# Mutating an antibody Fv against a barstar domain protein

The starting design was an Fv whose heavy chain (HC) lay against a helix, loop and strand of a Streptomyces barstar domain-containing protein, while its light chain (LC) covered adjoining strands. Residues are numbered sequentially along each chain.

Target: MTDIVIDLDGVTDKAGLMDRFAEGLRLPDWFGRNWDALTDVLRDQEERRIVVRDWRPYAKARPDEWEIALEIFEEARVPVLLAL

Starting design: VH: EVQLVQSGAEVKKPGSSVKVSCKASGGTFSKSTISWVRQAPGQGLEWMGVILILWNLKNYAQKFQGRVTITADESTSTAYMELSSLRSEDTAVYYCARDPGIIFSGESEIYWGQGTLVTVSS VL: NFMLTQPHSVSESPGKTVTISCTRSSGSIEDDFVQWYQQRPGSAPTTVIYDDDQRASGVPDRFSGSIDSSSNSASLTISGLKTEDEADYYCQSVDVINLAFVFGGGTKLTVL

Modelled complex:
């Protein structure tokens, strides 16, 4: 099982969050960069753990969006862990 | 309100196994992390292992690897810890501890069961 | 893998302030949340501090938690000590990558 780290340091908006996921998961150019697209991507993951770091500043600045993100992480096929 | 109710005290012989239950109420059971922690007489808290119920993801402390099994039954909202090949040194109070938060982080307040005394004697 | 080290015991008089330390052996104390538990004799532990410095429900505001990055430690501070505060106190952190709880050895607080 391989750990993939998604570091949200310096991320201030949804576009930045989507960029970090696209980079970390090596998503193709046609990735939609929206919540529905992220849901589909995370449901298709296999044989890894996703570790999201430095998330607290985003969660405080964008609490409604963070709740959406948490719901999506809960629907992921693989574990999504939150680290500081 | 989050509550954890554990099964009753047990007296066991060396070489046998024990299975302790921990019935959870409050919150969403499947979104919980359950750890098992024991405390021998006069000693500190010793972590045994964890289950992240959502993904059925488990890990055990190296000391207990091969002897402990942690499981969860979502239909009854109950977690279990089974310890095999019991020795006198396994005499302890066994606690379940629940993080009712969505994801394993320690960000949420941890809730504790009342404890289950397991005595191993010949 | 890291360890948390606490003093074995501390004591102080009623009305005074005590601080219980919790020092992390490797990695940064800031990397993972710290919780503090109180355990009275014959009872299960109960949470007093979570998320480094948040008081659990029903915990008086004379209990506080803090982090000191320079000493790589967490602290539980109890002001206005009362005899009812006499208990064992444990710090705990989470090793998220290894999916493990890490407990300190515990500190016996005596209120004289």
């Amino acid at each position: 099982m391989t750990d993939i780290v998604i570091d949200l340091d310096g991320v201030t908006d949804k576009a930045g969050l989507m960029d970090r996921f696209a980079e970390g998961l090596r998503l193709p150019d046609w990735f939609g960069r929206n919540w529905d697209a992220l849901t589909d991507v995370l449901r298709d993951q296999e044989e890894r753990r996703i570790v999201v770091r430095d998330w607290r500043p985003y969660a405080k600045a964008r609490p409604d969006e963070w709740e959406i993100a948490l719901e999506i992480f809960e629907e992921a096929r693989v574990p999504v862990l939150l680290a500081l | 309100e989050v509550q954890l109710v554990q099964s009753g005290a047990e007296v066991k012989k060396p070489g046998s196994s024990v299975k302790v239950s921990c019935k959870a109420s409050g919150g969403t059971f499947s979104k919980s992390t359950i750890s098992w922690v024991r405390q021998a007489p006069g000693q500190g808290l010793e972590w045994m292992g964890v289950i992240l119920i959502l993904w059925n993801l488990k890990n055990y402390a190296q000391k207990f690897q091969g002897r402990v099994t942690i499981t969860a039954d979502e239909s009854t909202s109950t977690a279990y810890m089974e310890l095999s090949s019991l020795r006198s040194e396994d005499t302890a109070v066994y606690y379940c501890a629940r993080d009712p938060g969505i994801i394993f982080s320690g960000e949420s307040e941890i809730y504790w069961g009342q404890g289950t005394l397991v005595t191993v004697s010949s | 893998n890291f360890m948390l080290t606490q003093p074995h015991s501390v004591s102080e008089s009623p009305g005074k302030t005590v601080t219980i330390s919790c020092t992390r052996s490797s990695g940064s104390i800031e990397d993972d949340f710290v919780q503090w538990y109180q355990q009275r004799p014959g009872s299960a532990p109960t949470t007093v501090i979570y998320d480094d410095d948040q008081r659990a429900s029903g915990v008086p505001d004379r209990f506080s938690g803090s982090i000191d990055s320079s000493s790589n430690s967490a602290s539980l501070t109890i002001s206005g000590l009362k005899t009812e505060d006499e208990a064992d106190y444990y710090c705990q952190s989470v090793d998220v990558i290894n999916l493990a709880f890490v407990f300190g050895g515990g500190t016996k607080l005596t209120v004289l």

HC Trp55 hydrogen-bonded to the backbone of target Ala76 and Val78. Salt bridges joined HC Lys31 to target Glu74 and LC Asp51 to target Arg56. All structures and binding effects here were computed, and only experiments could confirm them.

## 1. LC Glu30→Asp/Ile97→Arg

LC Glu30 grazed target Leu84, while Ile97, in CDR-L3, rested on target Val51 and made a backbone hydrogen bond to Arg49. Replacing them was predicted to be harmful, so the starting design remained the template, the best so far. Arg97 kept the bond and paired with target Asp3 but left Val51, suggesting that a salt bridge could not repay lost hydrophobic packing.

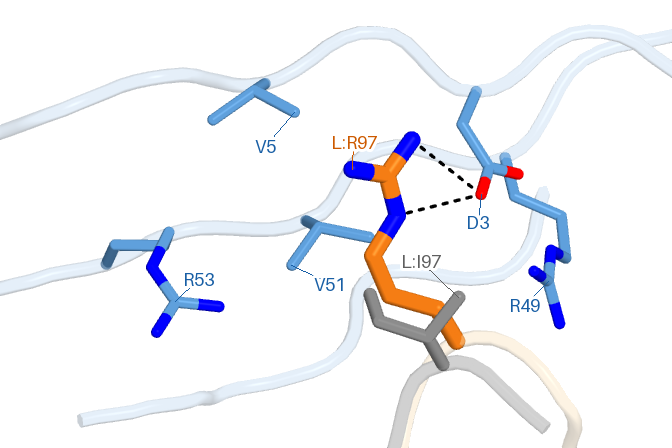
LC Ile97→Arg near target Asp3, Arg49 and Val51, with the old side chain gray, the new orange and the target blue. Throughout, dashed lines are the polar contacts of just the one model drawn; the description keeps to bonds found in a majority of the models.

## 2. HC Ile102→Val/Ile103→Phe

In CDR-H3, Ile102 contacted target Leu70 and Glu74, and Ile103 contacted Leu81 and Leu82. The mutations were predicted to be helpful and entered the template. Val102 retained Glu74, while Phe103 reached target Leu70, Phe73, Glu74 and Leu82. Its ring probably filled the space between helix and strand, although neither mutation was tested alone.

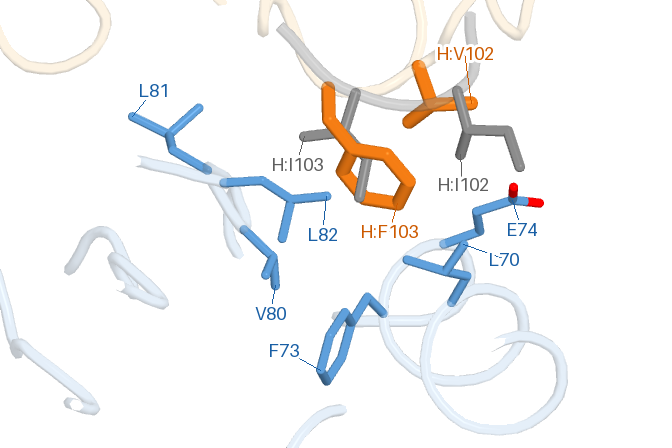
HC Ile102→Val/Ile103→Phe beside target Leu70, Phe73, Glu74 and Leu82.

## 3. HC Leu54→Lys/Phe103→Asn

HC Leu54, in CDR-H2, leaned on target Glu74, and Phe103 bridged helix and strand. This pair was predicted to be very harmful. No reliable complex emerged; plausibly, small polar asparagine suited the hydrophobic site poorly.

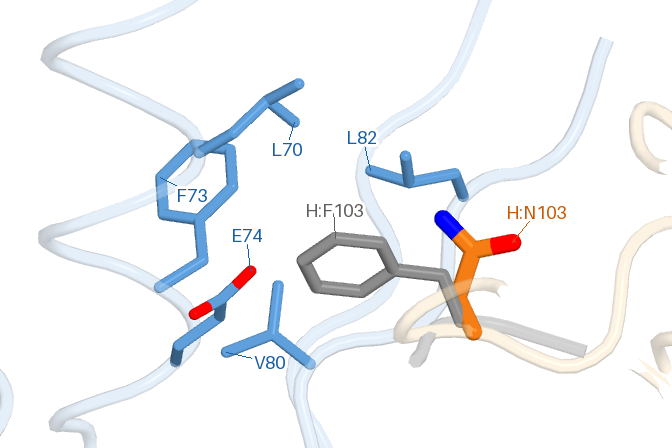
HC Phe103→Asn, overlaid on the template's pose, near target Leu70 and Phe73.

## 4. HC Leu54→Phe/Phe103→Leu

The same positions, touching target Glu74 and the hydrophobic site, exchanged side chains. The predicted effect was again very harmful. Phe54 only brushed target Glu74 and Ala76, and Leu103 held no lasting contact, so hydrophobicity alone seemed insufficient.

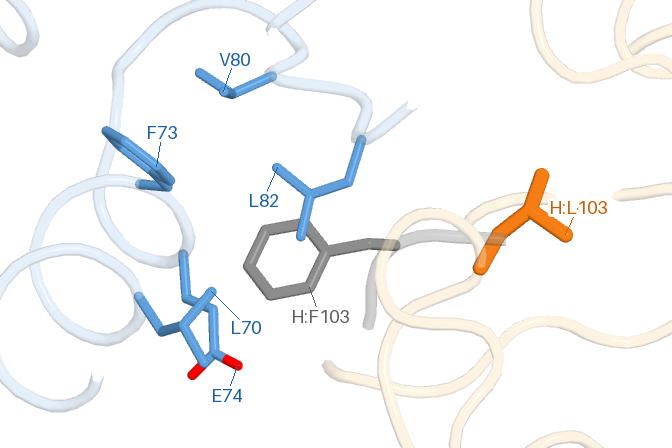
HC Phe103→Leu near target Leu70, Phe73 and Leu82.

## 5. LC Asp32→Met/Gln54→Lys

LC Asp32, in CDR-L1, skimmed target Leu84, and Gln54, in CDR-L2, had no stable partner. Predicted to be helpful, the pair joined the template. The contacts at both positions were unchanged and did not explain the gain.

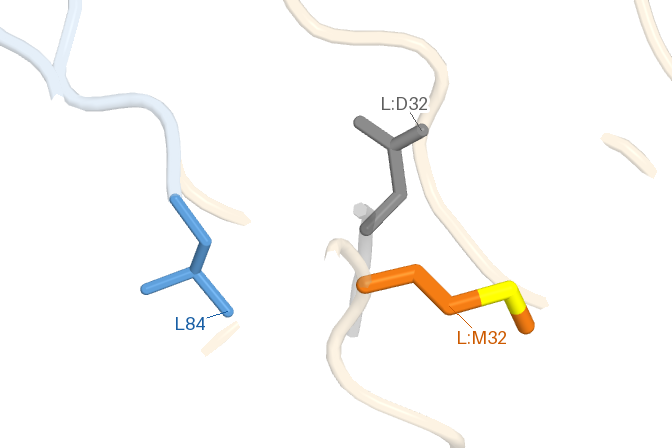
LC Asp32→Met beside target Leu84.

## 6. HC Phe103→Leu/Ser105→Ile

HC Phe103 occupied the hydrophobic site, while Ser105 just reached target Leu82. The calculation rated these mutations harmful. Leu103 kept the ring's partners and added a backbone hydrogen bond to Leu82, and Ile105 grazed target Leu81. HC Phe104 gained packing, but HC Val102 lost target Glu74 and LC Phe33 lost target Trp55 and Arg56, perhaps a poor exchange.

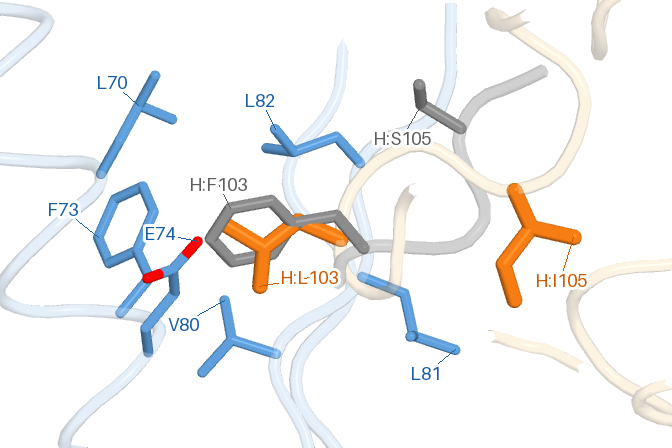
HC Phe103→Leu/Ser105→Ile near target Phe73, Leu81 and Leu82.

## 7. HC Phe103→Gly/Ser105→Leu

The same residues, both beside target Leu82, were replaced differently, with a harmful predicted result. Gly103 made only a backbone hydrogen bond to Leu82, which Leu105 scarcely touched, and LC contacts shifted. Losing the ring's packing was the likely cost.

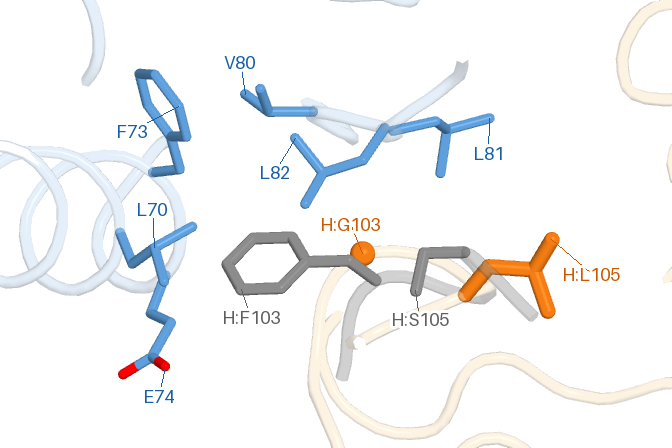
HC Phe103→Gly/Ser105→Leu near target Leu70, Phe73 and Leu82.

## 8. HC Ser105→Leu/LC Met32→Asp

HC Ser105 and LC Met32 lightly touched target Leu82 and Leu84, respectively. Changing both was predicted to be harmful. Leu105 settled against target Trp55 and Leu82, and Asp32 still skimmed Leu84. However, LC Phe33 lost target Trp55 and LC Val96 lost Ala83, so the added bulk may have displaced existing packing.

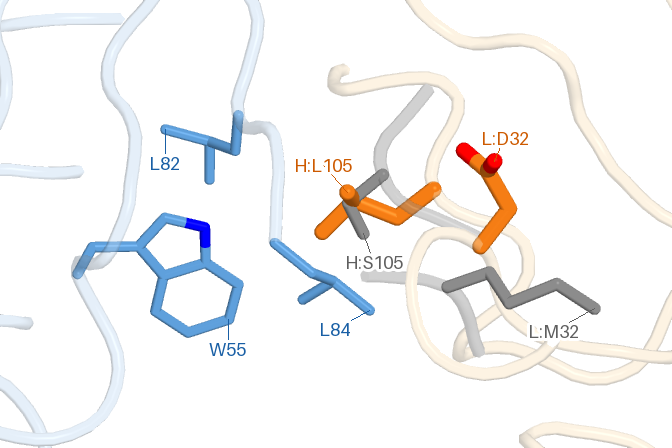
HC Ser105→Leu/LC Met32→Asp with target Trp55, Leu82 and Leu84.

## 9. HC Phe103→Ile/LC Met32→Asp

HC Phe103, against the target helix, and LC Met32, near target Leu84, reverted to their starting identities. The reversions were computed to be harmful. Ile103 reached only strand residues Leu81 and Leu82, while Asp32 stayed marginal, supporting the idea that the ring's reach to the helix mattered.

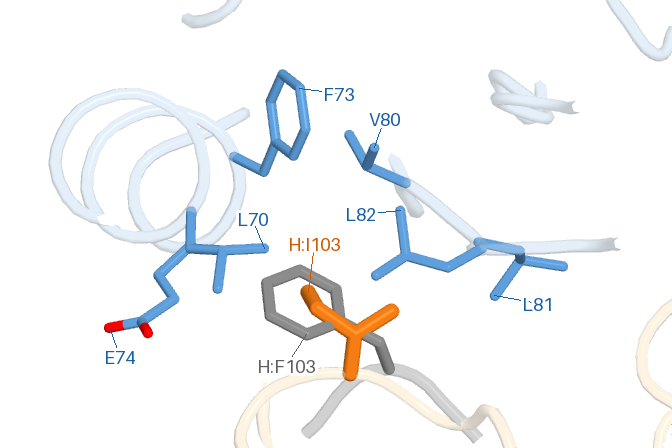
HC Phe103→Ile near target Phe73, Leu81 and Leu82.

## 10. HC Leu54→Phe/LC Asp31→Glu

HC Leu54 lay on target Glu74, and LC Asp31 grazed Leu84. Modelling found the pair very harmful. Phe54 kept Glu74 and Glu31 formed a salt bridge with target Arg53, but HC Trp55 lost its bond to Ala76 and LC Leu99 left target Leu81. The larger residue at HC 54 may have disturbed its neighbour.

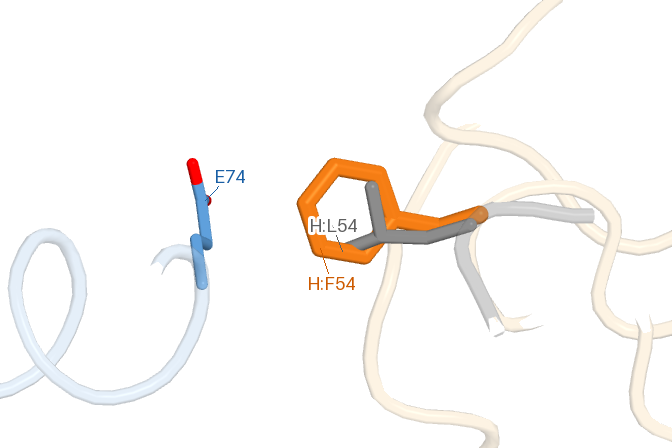
HC Leu54→Phe beside target Glu74.

## 11. HC Trp55→Met/LC Glu30→Arg

HC Trp55 bonded to the target loop and covered Val78, Pro79 and Val80; LC Glu30 brushed Leu84. Their replacement was predicted to be very harmful. The Fv could not be placed with confidence, perhaps because methionine lacks both the flat indole ring and its hydrogen-bond donor.

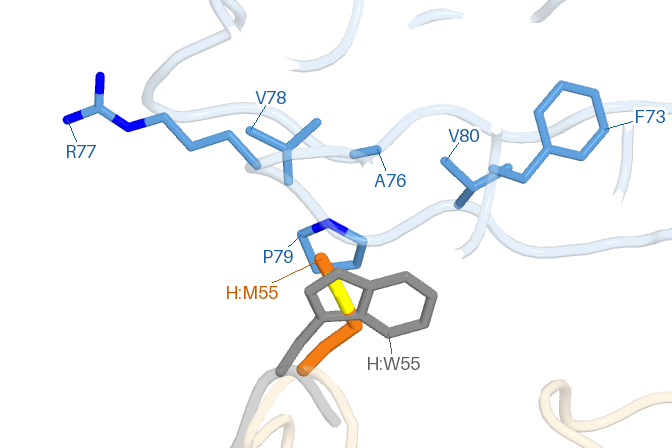
HC Trp55→Met, overlaid on the template's pose, near target Ala76, Val78 and Pro79.

## 12. LC Asp31→Phe/Val96→Met

LC Asp31 sat at the edge of target Leu84, and Val96 covered target Leu81 and Ala83. A very harmful effect was predicted. Phe31 gained a backbone bond to Leu84, but Met96 kept only Leu81. HC Phe103, LC Ile97 and LC Leu99 also lost packing, suggesting that the larger side chains shifted the interface despite gains elsewhere.

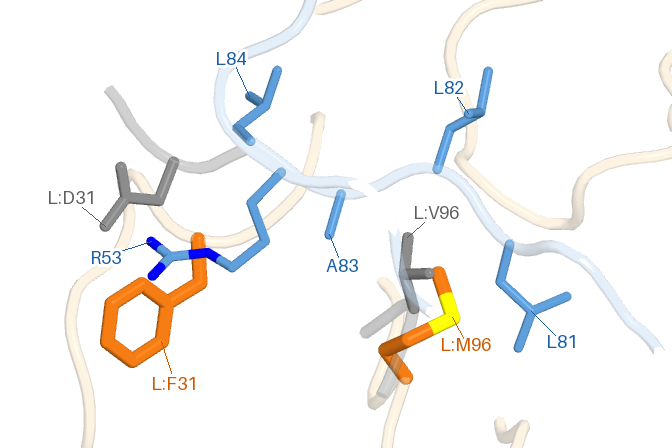
LC Asp31→Phe/Val96→Met near target Leu81, Ala83 and Leu84.

## 13. HC Trp55→Leu/Phe103→Met

The aromatic residues on the target loop and helix both became aliphatic. This was predicted to be very harmful and left no dependable pose. Flexible side chains probably could not reproduce the rings' broad packing.

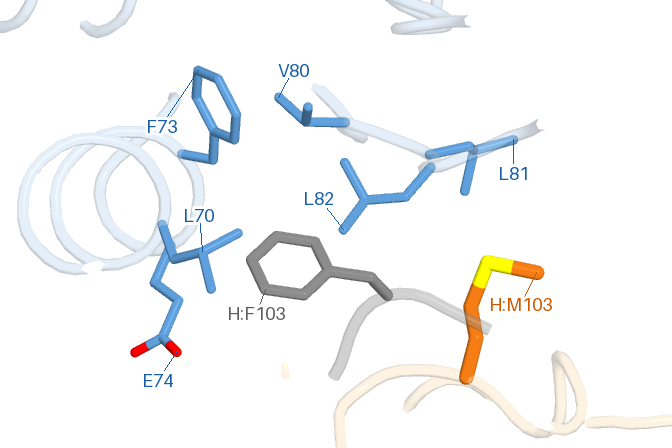
HC Phe103→Met, overlaid on the template's pose, near target Phe73 and Leu82.

## 14. LC Phe33→Val/Ile97→Met

LC Phe33 contacted target Trp55, Arg56 and Leu84, while Ile97 engaged target Val51 and Arg49. The pair was predicted to be helpful and was carried forward. Val33 kept only Leu84, but HC Glu107 now lay against target Trp55 and formed a salt bridge with Arg56, possibly using the vacated space. Met97 added target Asp3 and, unlike arginine earlier, preserved Val51 along with the Arg49 bond. Either mutation could have supplied the gain.

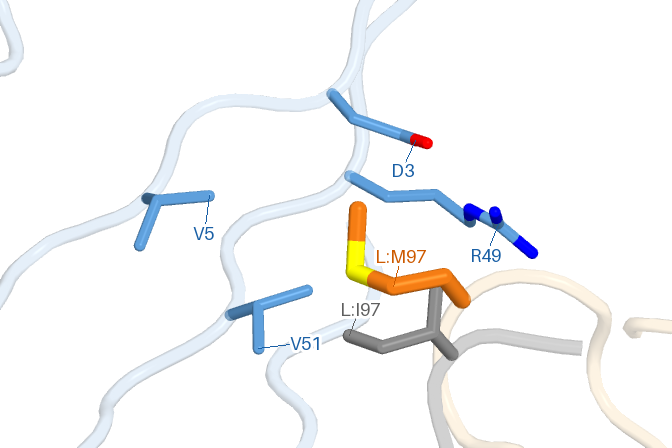
LC Ile97→Met near target Asp3, Arg49 and Val51.

## 15. HC Phe103→Ser/LC Asp31→Leu

In the new template, HC Phe103 also bonded to the backbone of target Leu82, and LC Asp31 made a salt bridge with Arg53 and a backbone bond with Leu84. Mutating both was predicted to be very harmful. Ser103 merely touched Leu82 and Leu31 only Leu84, so lost helix packing and charge pairing probably both contributed.

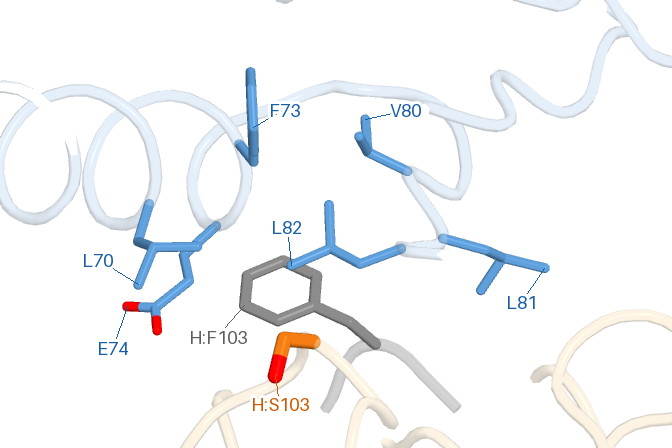
HC Phe103→Ser near target Leu70, Phe73 and Leu82.

## 16. HC Phe103→Tyr/LC Asp31→Met

The ring in the hydrophobic site gained a hydroxyl, and the partner of target Arg53 lost its charge. The computed effect was very harmful. Tyr103 kept the packing but hydrogen-bonded to the backbone of target Leu70 instead of Leu82. Met31 simply rested on Leu84. The missing polar contacts of LC Asp31 were a plausible cause, though the hydroxyl may also have fitted poorly.

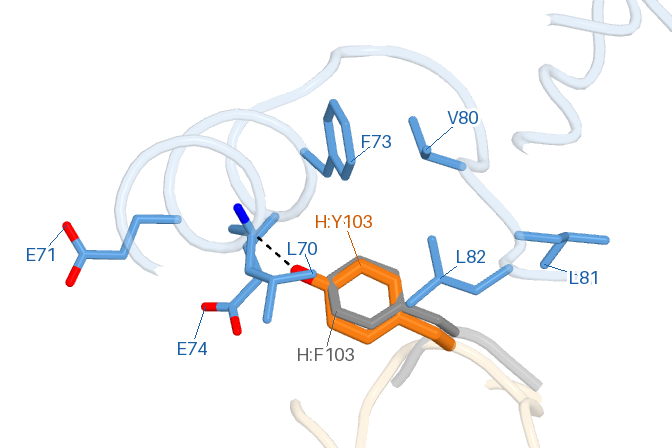
HC Phe103→Tyr near target Leu70, Phe73 and Leu82.

## 17. HC Trp55→Ile/Phe104→Trp

HC Trp55 held the target loop, whereas Phe104 hardly reached target Leu81 and Leu82. These mutations were predicted to be very harmful, and the pose became uncertain. Isoleucine's inability to replace the indole's hydrogen bonds offered one explanation.

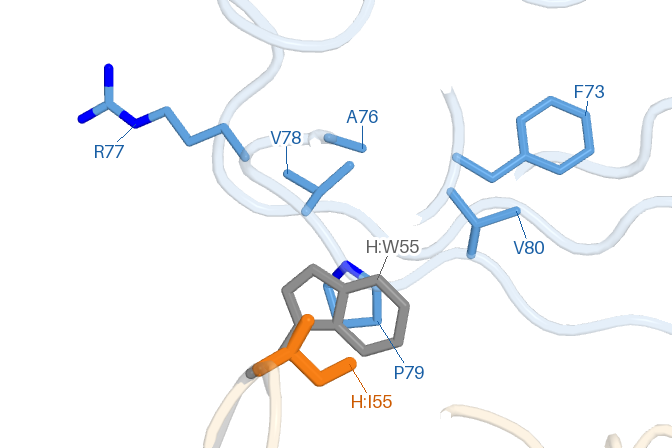
HC Trp55→Ile, overlaid on the template's pose, near target Ala76, Val78 and Pro79.

## 18. HC Trp55→Glu/Phe103→Ile

The tryptophan on the target loop became acidic, and the phenylalanine between helix and strand reverted. Predicted to be very harmful, the combination gave no trustworthy complex. A carboxylate would probably be ill suited to facing backbone carbonyls.

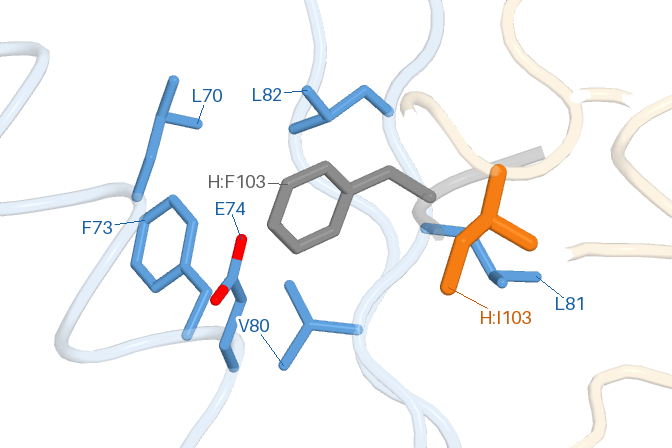
HC Phe103→Ile, overlaid on the template's pose, near target Phe73 and Leu82.

## What the predictions favored

Mutant 14 was the best design, with predicted binding far better than at the start. It carried HC Ile102→Val/Ile103→Phe and LC Asp32→Met/Phe33→Val/Gln54→Lys/Ile97→Met.

Final design: VH: EVQLVQSGAEVKKPGSSVKVSCKASGGTFSKSTISWVRQAPGQGLEWMGVILILWNLKNYAQKFQGRVTITADESTSTAYMELSSLRSEDTAVYYCARDPGVFFSGESEIYWGQGTLVTVSS VL: NFMLTQPHSVSESPGKTVTISCTRSSGSIEDMVVQWYQQRPGSAPTTVIYDDDKRASGVPDRFSGSIDSSSNSASLTISGLKTEDEADYYCQSVDVMNLAFVFGGGTKLTVL

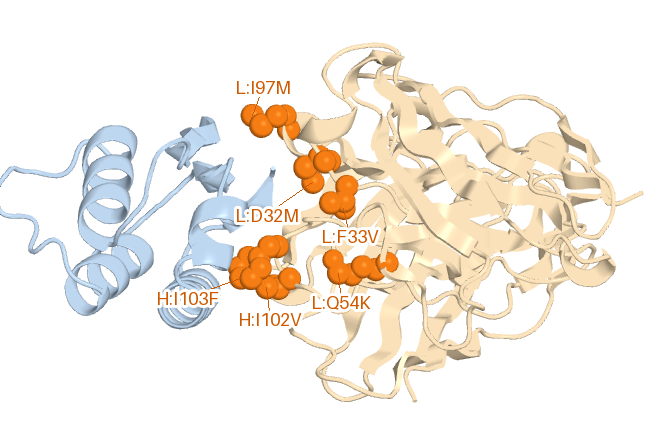
The final complex, with the target pale blue, the binder pale orange and the mutated side chains as orange spheres.

The predictions favored aromatic anchors: tryptophan at HC 55, donating hydrogen bonds to the target loop, and phenylalanine at HC 103, spanning target Leu70, Phe73 and Leu82. Around them, they favored complementary charges, with HC Lys31 facing target Glu74, LC Asp31 facing Arg53, and HC Glu107 and LC Asp51 facing Arg56. Aliphatic side chains suited LC 33, 96 and 97, against target Leu84, Leu81 and Val51.

The changes to avoid were replacing either anchor or LC Asp31, and enlarging HC Leu54, HC Ser105 or LC Val96. Because every mutant carried paired mutations, these preferences for individual positions remain inferences.